# A nanobody against a DUF6891 domain-containing protein from Phycisphaerales

Target sequence: MTKDHTTMTTPTTNTTPRSTPRMTPDEVRDAIRAAFRNLRGRGYFCRMNFTCCSTCAWYEVPEGRAGKVVFYHRQDAQHLAEDGCCMLGWSGDGQEICEALREAGLKVEWNGSSDTRIQVASH

Starting nanobody: QVQLQESGGGLVQAGGSLRLSCAASGITFSDYLLAWYRQTPGKQRERIAIIVNPSMIKYVDSVKGRFTISRDDAKNTMYLQMNSLIPEDTAVYYCNLRPKDSYGPKPFWGRGTQVTVSS

The site took in a target helix bearing Ser54, Thr55, Trp58 and Tyr59, a helical patch around Asp76 and His79, and nearby strands and loops, including Ser114 to Arg117. The nanobody's CDR1, CDR2 and framework Arg47 met the first helix, while CDR3 reached from there to His79 and Asp115.

All structures here were computed, so every effect on binding should be read as a prediction, not a measurement. Each step mutated the nanobody's running best and was compared with it. Numbering is sequential along each chain and follows no antibody scheme.

## CDR3 and the target's Ser114–Arg117 loop

Step 1, Pro107Ser in CDR3, scored above the starting design. The proline had rested against target Asp115, and the serine formed a backbone-to-backbone hydrogen bond with it. Proline lacks an amide hydrogen and restricts the chain, so replacing it may have let the two backbones pair. Binder Ser102 also gained a hydrogen bond to the backbone of target Ser54. This variant became the running best.

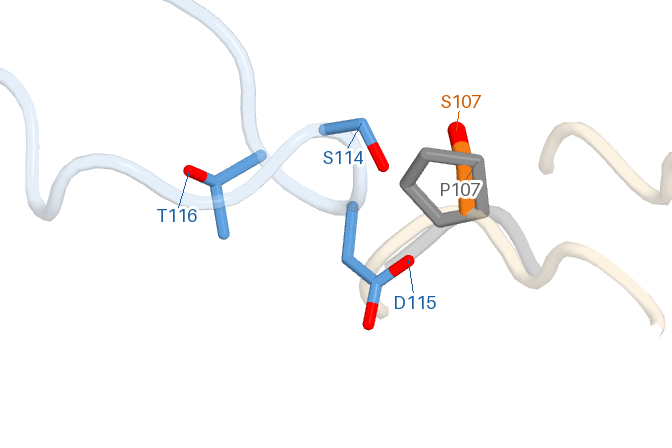
Pro107Ser beside target Ser114, Asp115 and Thr116, with the old side chain in gray, the new one in orange and target residues in blue. Dashes in these pictures mark polar contacts in a single prediction; the text follows the consensus of the predictions, so the two can differ.

In step 2, Ser102Asp and Phe108Lys, both in CDR3, were predicted to improve binding. Ser102 had hydrogen-bonded to target Ser54, His73 and Arg117. The aspartate still bonded to the first two and now formed a salt bridge with Arg117, although it lay near the like charge of target Asp76. Phe108 had only grazed target Asp115, and the lysine made no lasting contact. The salt bridge was a plausible source of the gain, but neither mutation was tested alone. Both were carried forward.

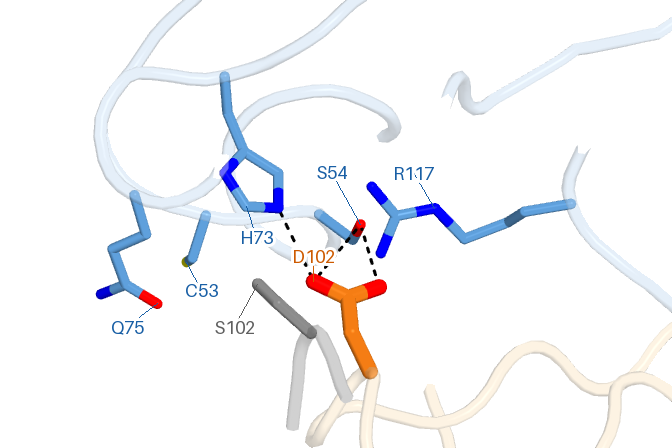
Ser102Asp among target Cys53, Ser54, His73, Gln75 and Arg117.

Step 3, Ser107His, scored below the running best and was dropped. The histidine kept the backbone pairing with target Asp115 and added packing and a hydrogen bond at target Ser114. These extra contacts did not explain the decline, though a bulky ring may have fitted less comfortably than serine.

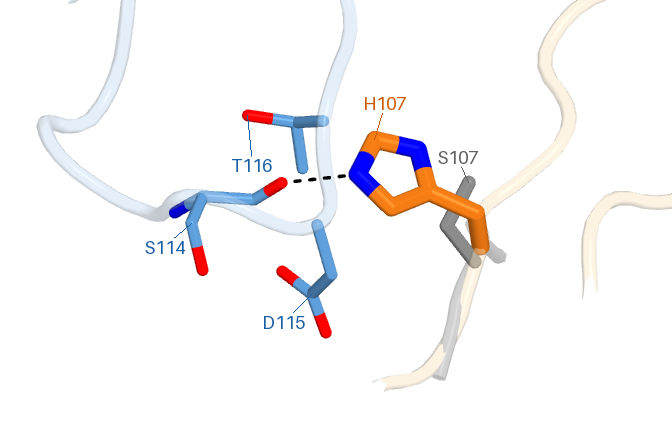
Ser107His next to target Ser114, Asp115 and Thr116.

## CDR2 and CDR3 along the target helices

Step 4 paired Ile50Glu with Lys58Thr in CDR2 and scored far below the running best. Ile50 had lain against target Trp58 and Tyr59, while Lys58 had packed against that tyrosine and hydrogen-bonded to its backbone. The variant could not be placed reliably on the target, so its contacts were unknown. Burying a carboxylate against aromatic rings could have been costly, as could shortening the lysine. Neither mutation was kept.

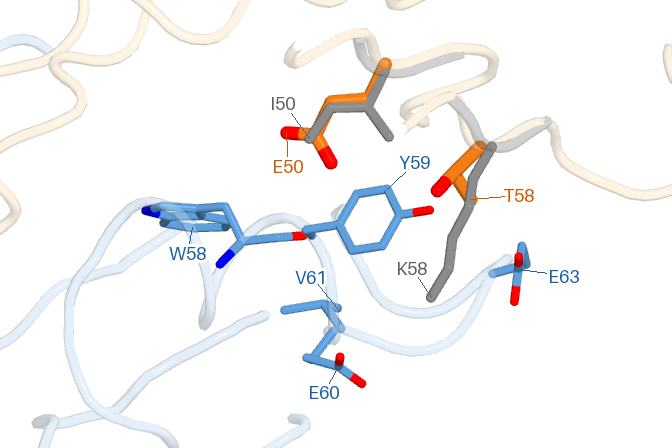
Lys58Thr and Ile50Glu, with the variant laid onto the earlier pose, near target Trp58, Tyr59, Glu60, Val61 and Glu63.

Ile57Val in CDR2 and Tyr103Phe in CDR3, combined in step 5, were predicted to impair binding. Either side chain at binder position 57 only brushed target Tyr59. Phe103 still packed against target His79 but lacked the hydroxyl with which the tyrosine had hydrogen-bonded to it. That suggested a role for the hydroxyl on this polar patch, although the valine could have contributed. The pair was discarded.

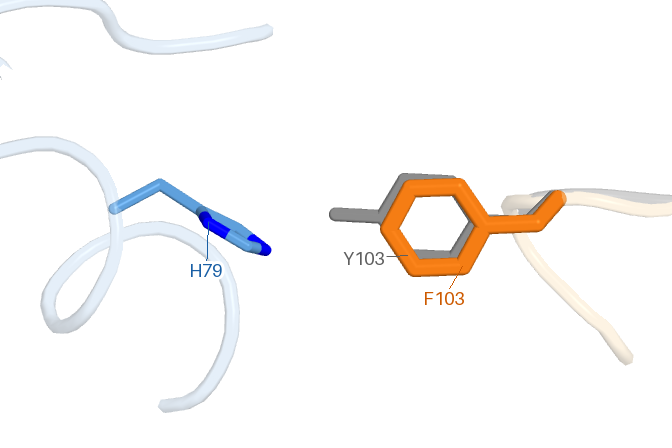
Tyr103Phe beside target His79.

With Lys100Leu and Lys106Glu in CDR3, step 6 scored far below the running best and was set aside. Leu100 preserved the backbone hydrogen bond to target Thr55 and added packing there. Lys106 had lain along target Asp115 and Thr116, whereas the glutamate still touched Thr116 but brought a negative charge close to Asp115. Repulsion was a reasonable explanation, though the leucine's share remained unknown.

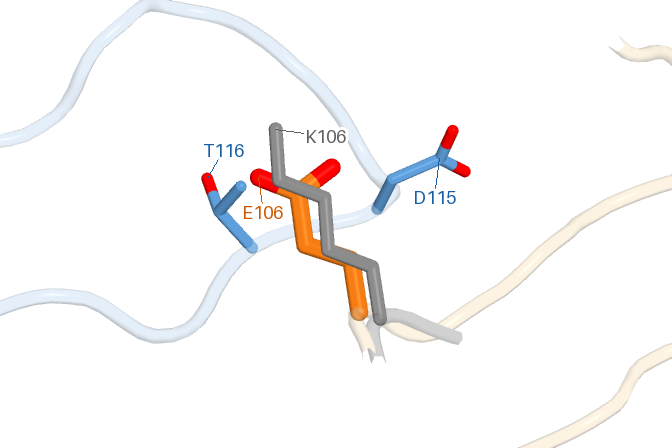
Lys106Glu near target Asp115 and Thr116.

Step 7 combined Ile50Trp with Lys100Leu and was predicted to impair binding severely. No dependable binding arrangement emerged. Tryptophan may have been too large for the space Ile50 filled against target Trp58 and Tyr59. However, Leu100 had now appeared in two poorly scoring variants, so it could not be excluded as a cause. The running best stayed unchanged.

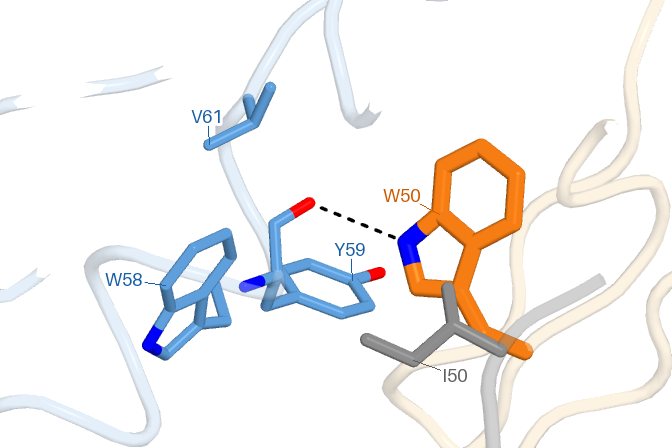
Ile50Trp against target Trp58, Tyr59 and Val61.

In step 8, Tyr59Gln in the binder's CDR2 scored about level with the running best. Both side chains made only glancing contact with target Glu63, consistent with a peripheral position. A new salt bridge from binder Arg47 to Glu63 brought no evident benefit, and the mutation was not adopted.

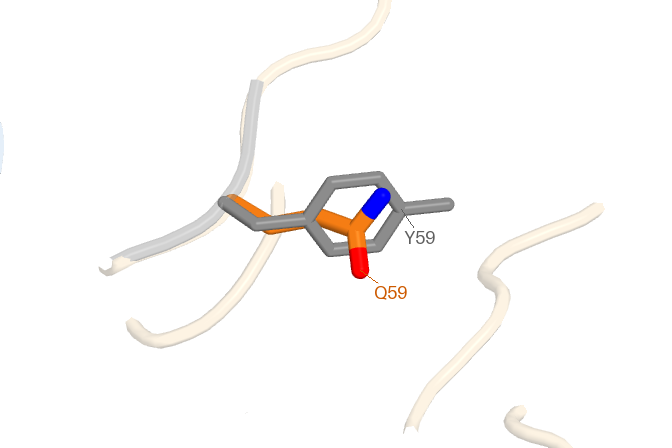
The binder's Tyr59Gln, with no target residue close enough to be drawn.

## Around target Trp58 and Tyr59

Step 9, Arg98Leu in CDR3, scored far below the running best and was rejected. The leucine packed against target Trp58, as the arginine had. Elsewhere, binder Ser107 gained a hydrogen bond to the backbone of target Asp115, and binder Tyr103 lost its bond to target His79. These shifts hardly accounted for so large a drop. Arginine's long, positively charged side chain may suit the tryptophan ring in a way that nonpolar contact alone cannot.

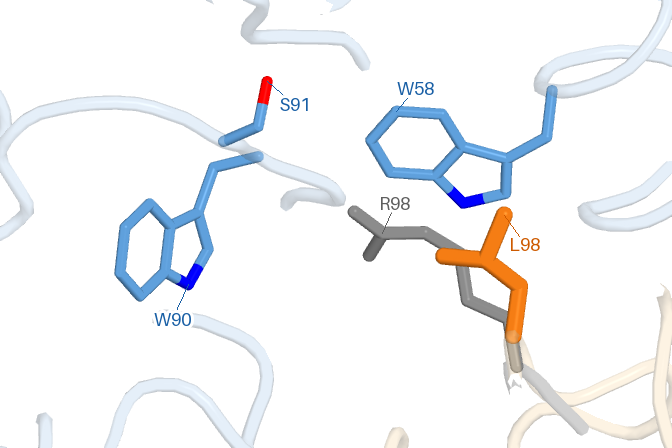
Arg98Leu with target Trp58, Trp90 and Ser91.

For step 10, Arg98Tyr with Tyr103Ser in CDR3, the prediction was strongly impaired binding. Tyr98 still lay against target Trp58, but the short Ser103 lost hold of target His79, and the nanobody shifted. Binder Leu33 and Ile50 came away from Trp58, and binder Lys106 left target Thr116. New contacts, from binder Arg47 to target Glu63 and from binder Ile57 to target Tyr59, evidently did not compensate. Either mutation could have caused the shift, and neither was retained.

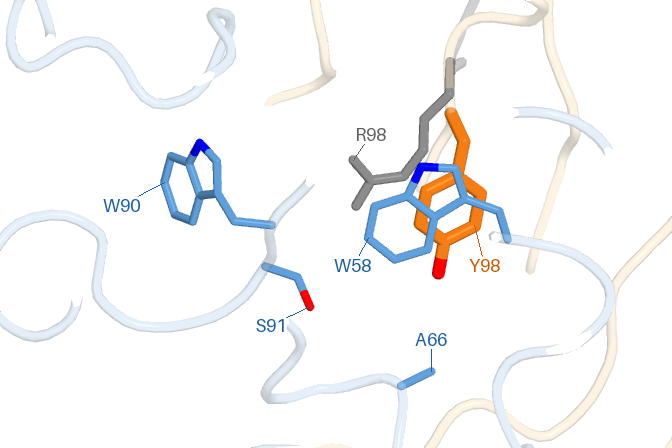
Arg98Tyr with target Trp58, Ala66, Trp90 and Ser91.

Ser55Tyr in CDR2, step 11, left predicted binding essentially unchanged. Like the serine, the tyrosine scarcely reached target Tyr59, so its larger ring added no useful packing. Ser55 stayed.

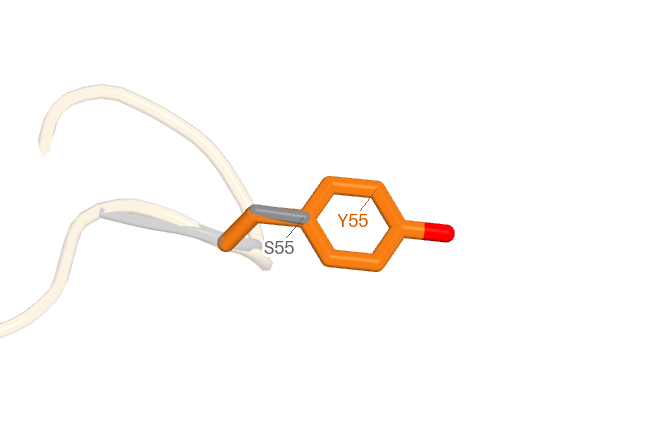
Ser55Tyr, with no target residue near enough to be drawn.

Step 12, Leu33Gly in CDR1, scored far below the running best and was not kept. The leucine had packed against target Thr55 and Trp58, and without it the model found no convincing placement for the nanobody. Glycine probably left a hole in this nonpolar contact and may also have loosened the binder's backbone.

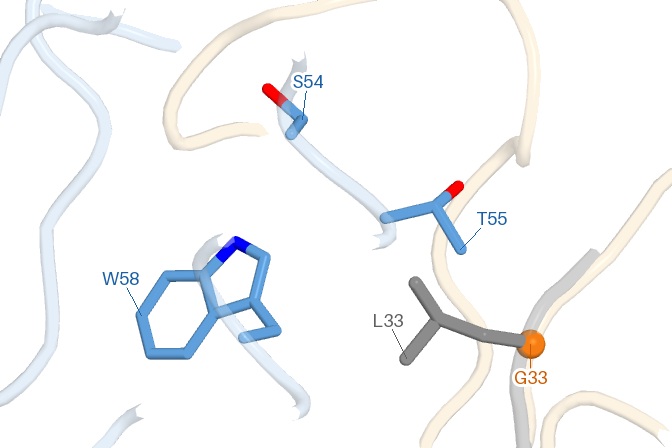
Leu33Gly, with the variant laid onto the earlier pose, beside target Ser54, Thr55 and Trp58.

## From target Thr55 to His79

In step 13, Met56Arg in CDR2 and Lys100His in CDR3 scored above the running best. Arg56 packed against target Tyr59 as the methionine had, now offering a positive charge to the ring. Lys100 had held target Thr55 through a backbone hydrogen bond, while the histidine both hydrogen-bonded to that residue and packed against it. Either change could have helped, and both entered the running best.

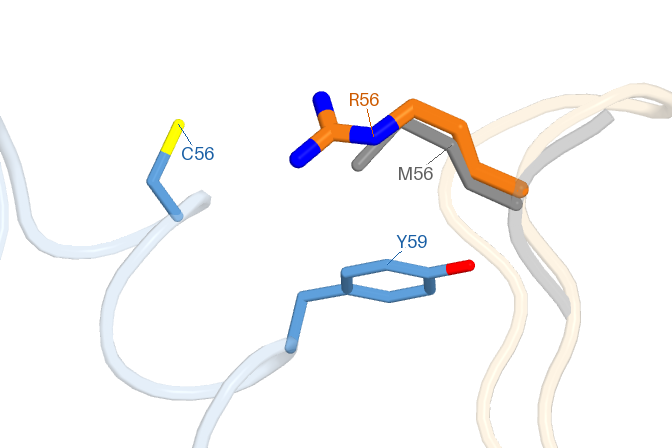
Met56Arg beside target Cys56 and Tyr59.

Step 14, Pro105Gly in CDR3, was predicted to improve binding and was carried forward. Neither residue made steady contact with the target, so the effect was probably indirect, with glycine letting the loop settle differently. Binder Pro99 gained a backbone hydrogen bond to target Ser54. Binder Asp102 traded its own bond to Ser54 for packing and gained a backbone bond to target Arg117. Binder Tyr103 gave up its hydrogen bond to target His79, so that particular bond appeared dispensable.

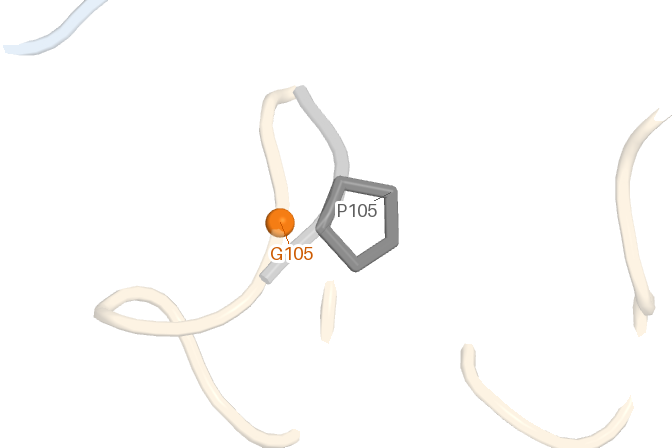
Pro105Gly, with no target residue close enough to be shown.

Arg56Asp in CDR2 and Tyr103His in CDR3, tried together in step 15, scored far below the running best. Arg56 had lain against target Tyr59, and Tyr103 had by now hydrogen-bonded to target Asp76 while packing against Asp76, His79 and Met87. The variant's position on the target was too uncertain to read contacts from. A short acid would probably cover Tyr59 poorly, and histidine has less reach than tyrosine, but the two effects could not be separated. Both mutations were dropped.

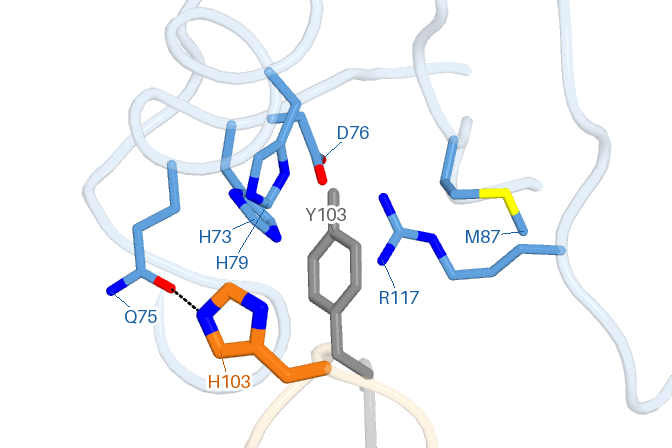
Tyr103His among target His73, Gln75, Asp76, His79, Met87 and Arg117.

## The complex and the target's preferences

The best design overall came from step 14 and carried Met56Arg, Lys100His, Ser102Asp, Pro105Gly, Pro107Ser and Phe108Lys. It scored far above the start, and its interface was predicted with confidence.

Final nanobody: QVQLQESGGGLVQAGGSLRLSCAASGITFSDYLLAWYRQTPGKQRERIAIIVNPSRIKYVDSVKGRFTISRDDAKNTMYLQMNSLIPEDTAVYYCNLRPHDDYGGKSKWGRGTQVTVSS

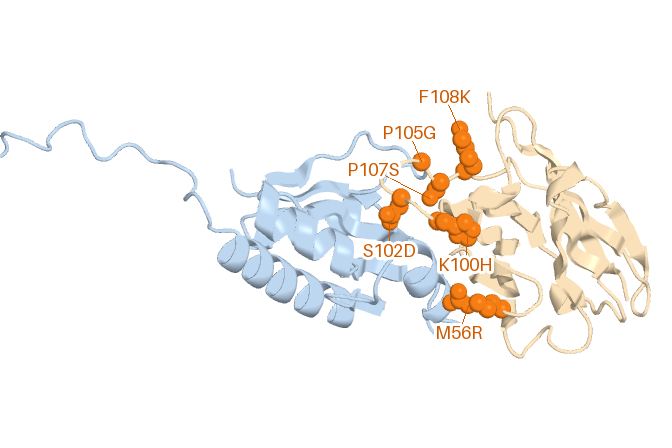
The whole final complex, with the target in pale blue, the binder in pale orange and side chains that differ from the start as orange spheres.

Around target Thr55, Trp58 and Tyr59, the predictions favored medium-sized nonpolar side chains at binder Leu33 and Ile50, together with the long, positive Arg98. Binder Lys58 and Arg47 hydrogen-bonded to the target backbone nearby, though Arg47 was never varied. Arg56 against target Tyr59 and His100 against target Thr55 were favored as a pair. Binder positions 55 and 59 tolerated the substitutions tried but gained nothing from them.

Farther along CDR3, the predictions favored an acid at 102 facing target Arg117, a tyrosine at 103 spanning target Asp76 and His79, and a lysine at 106 beside target Thr116. They also favored a flexible glycine at 105 and a small serine at 107, whose backbone could pair with target Asp115. The support for 102, 103 and 106 came only from paired mutations.

The clearest changes to avoid were stripping the side chain from Leu33, putting leucine at 98 and putting histidine at 107. With less certainty about the individual cause, the predictions also disfavored charge or extra bulk at 50, an acid at 56 or 106, threonine at 58, leucine at 100, and any of the tested replacements for Tyr103.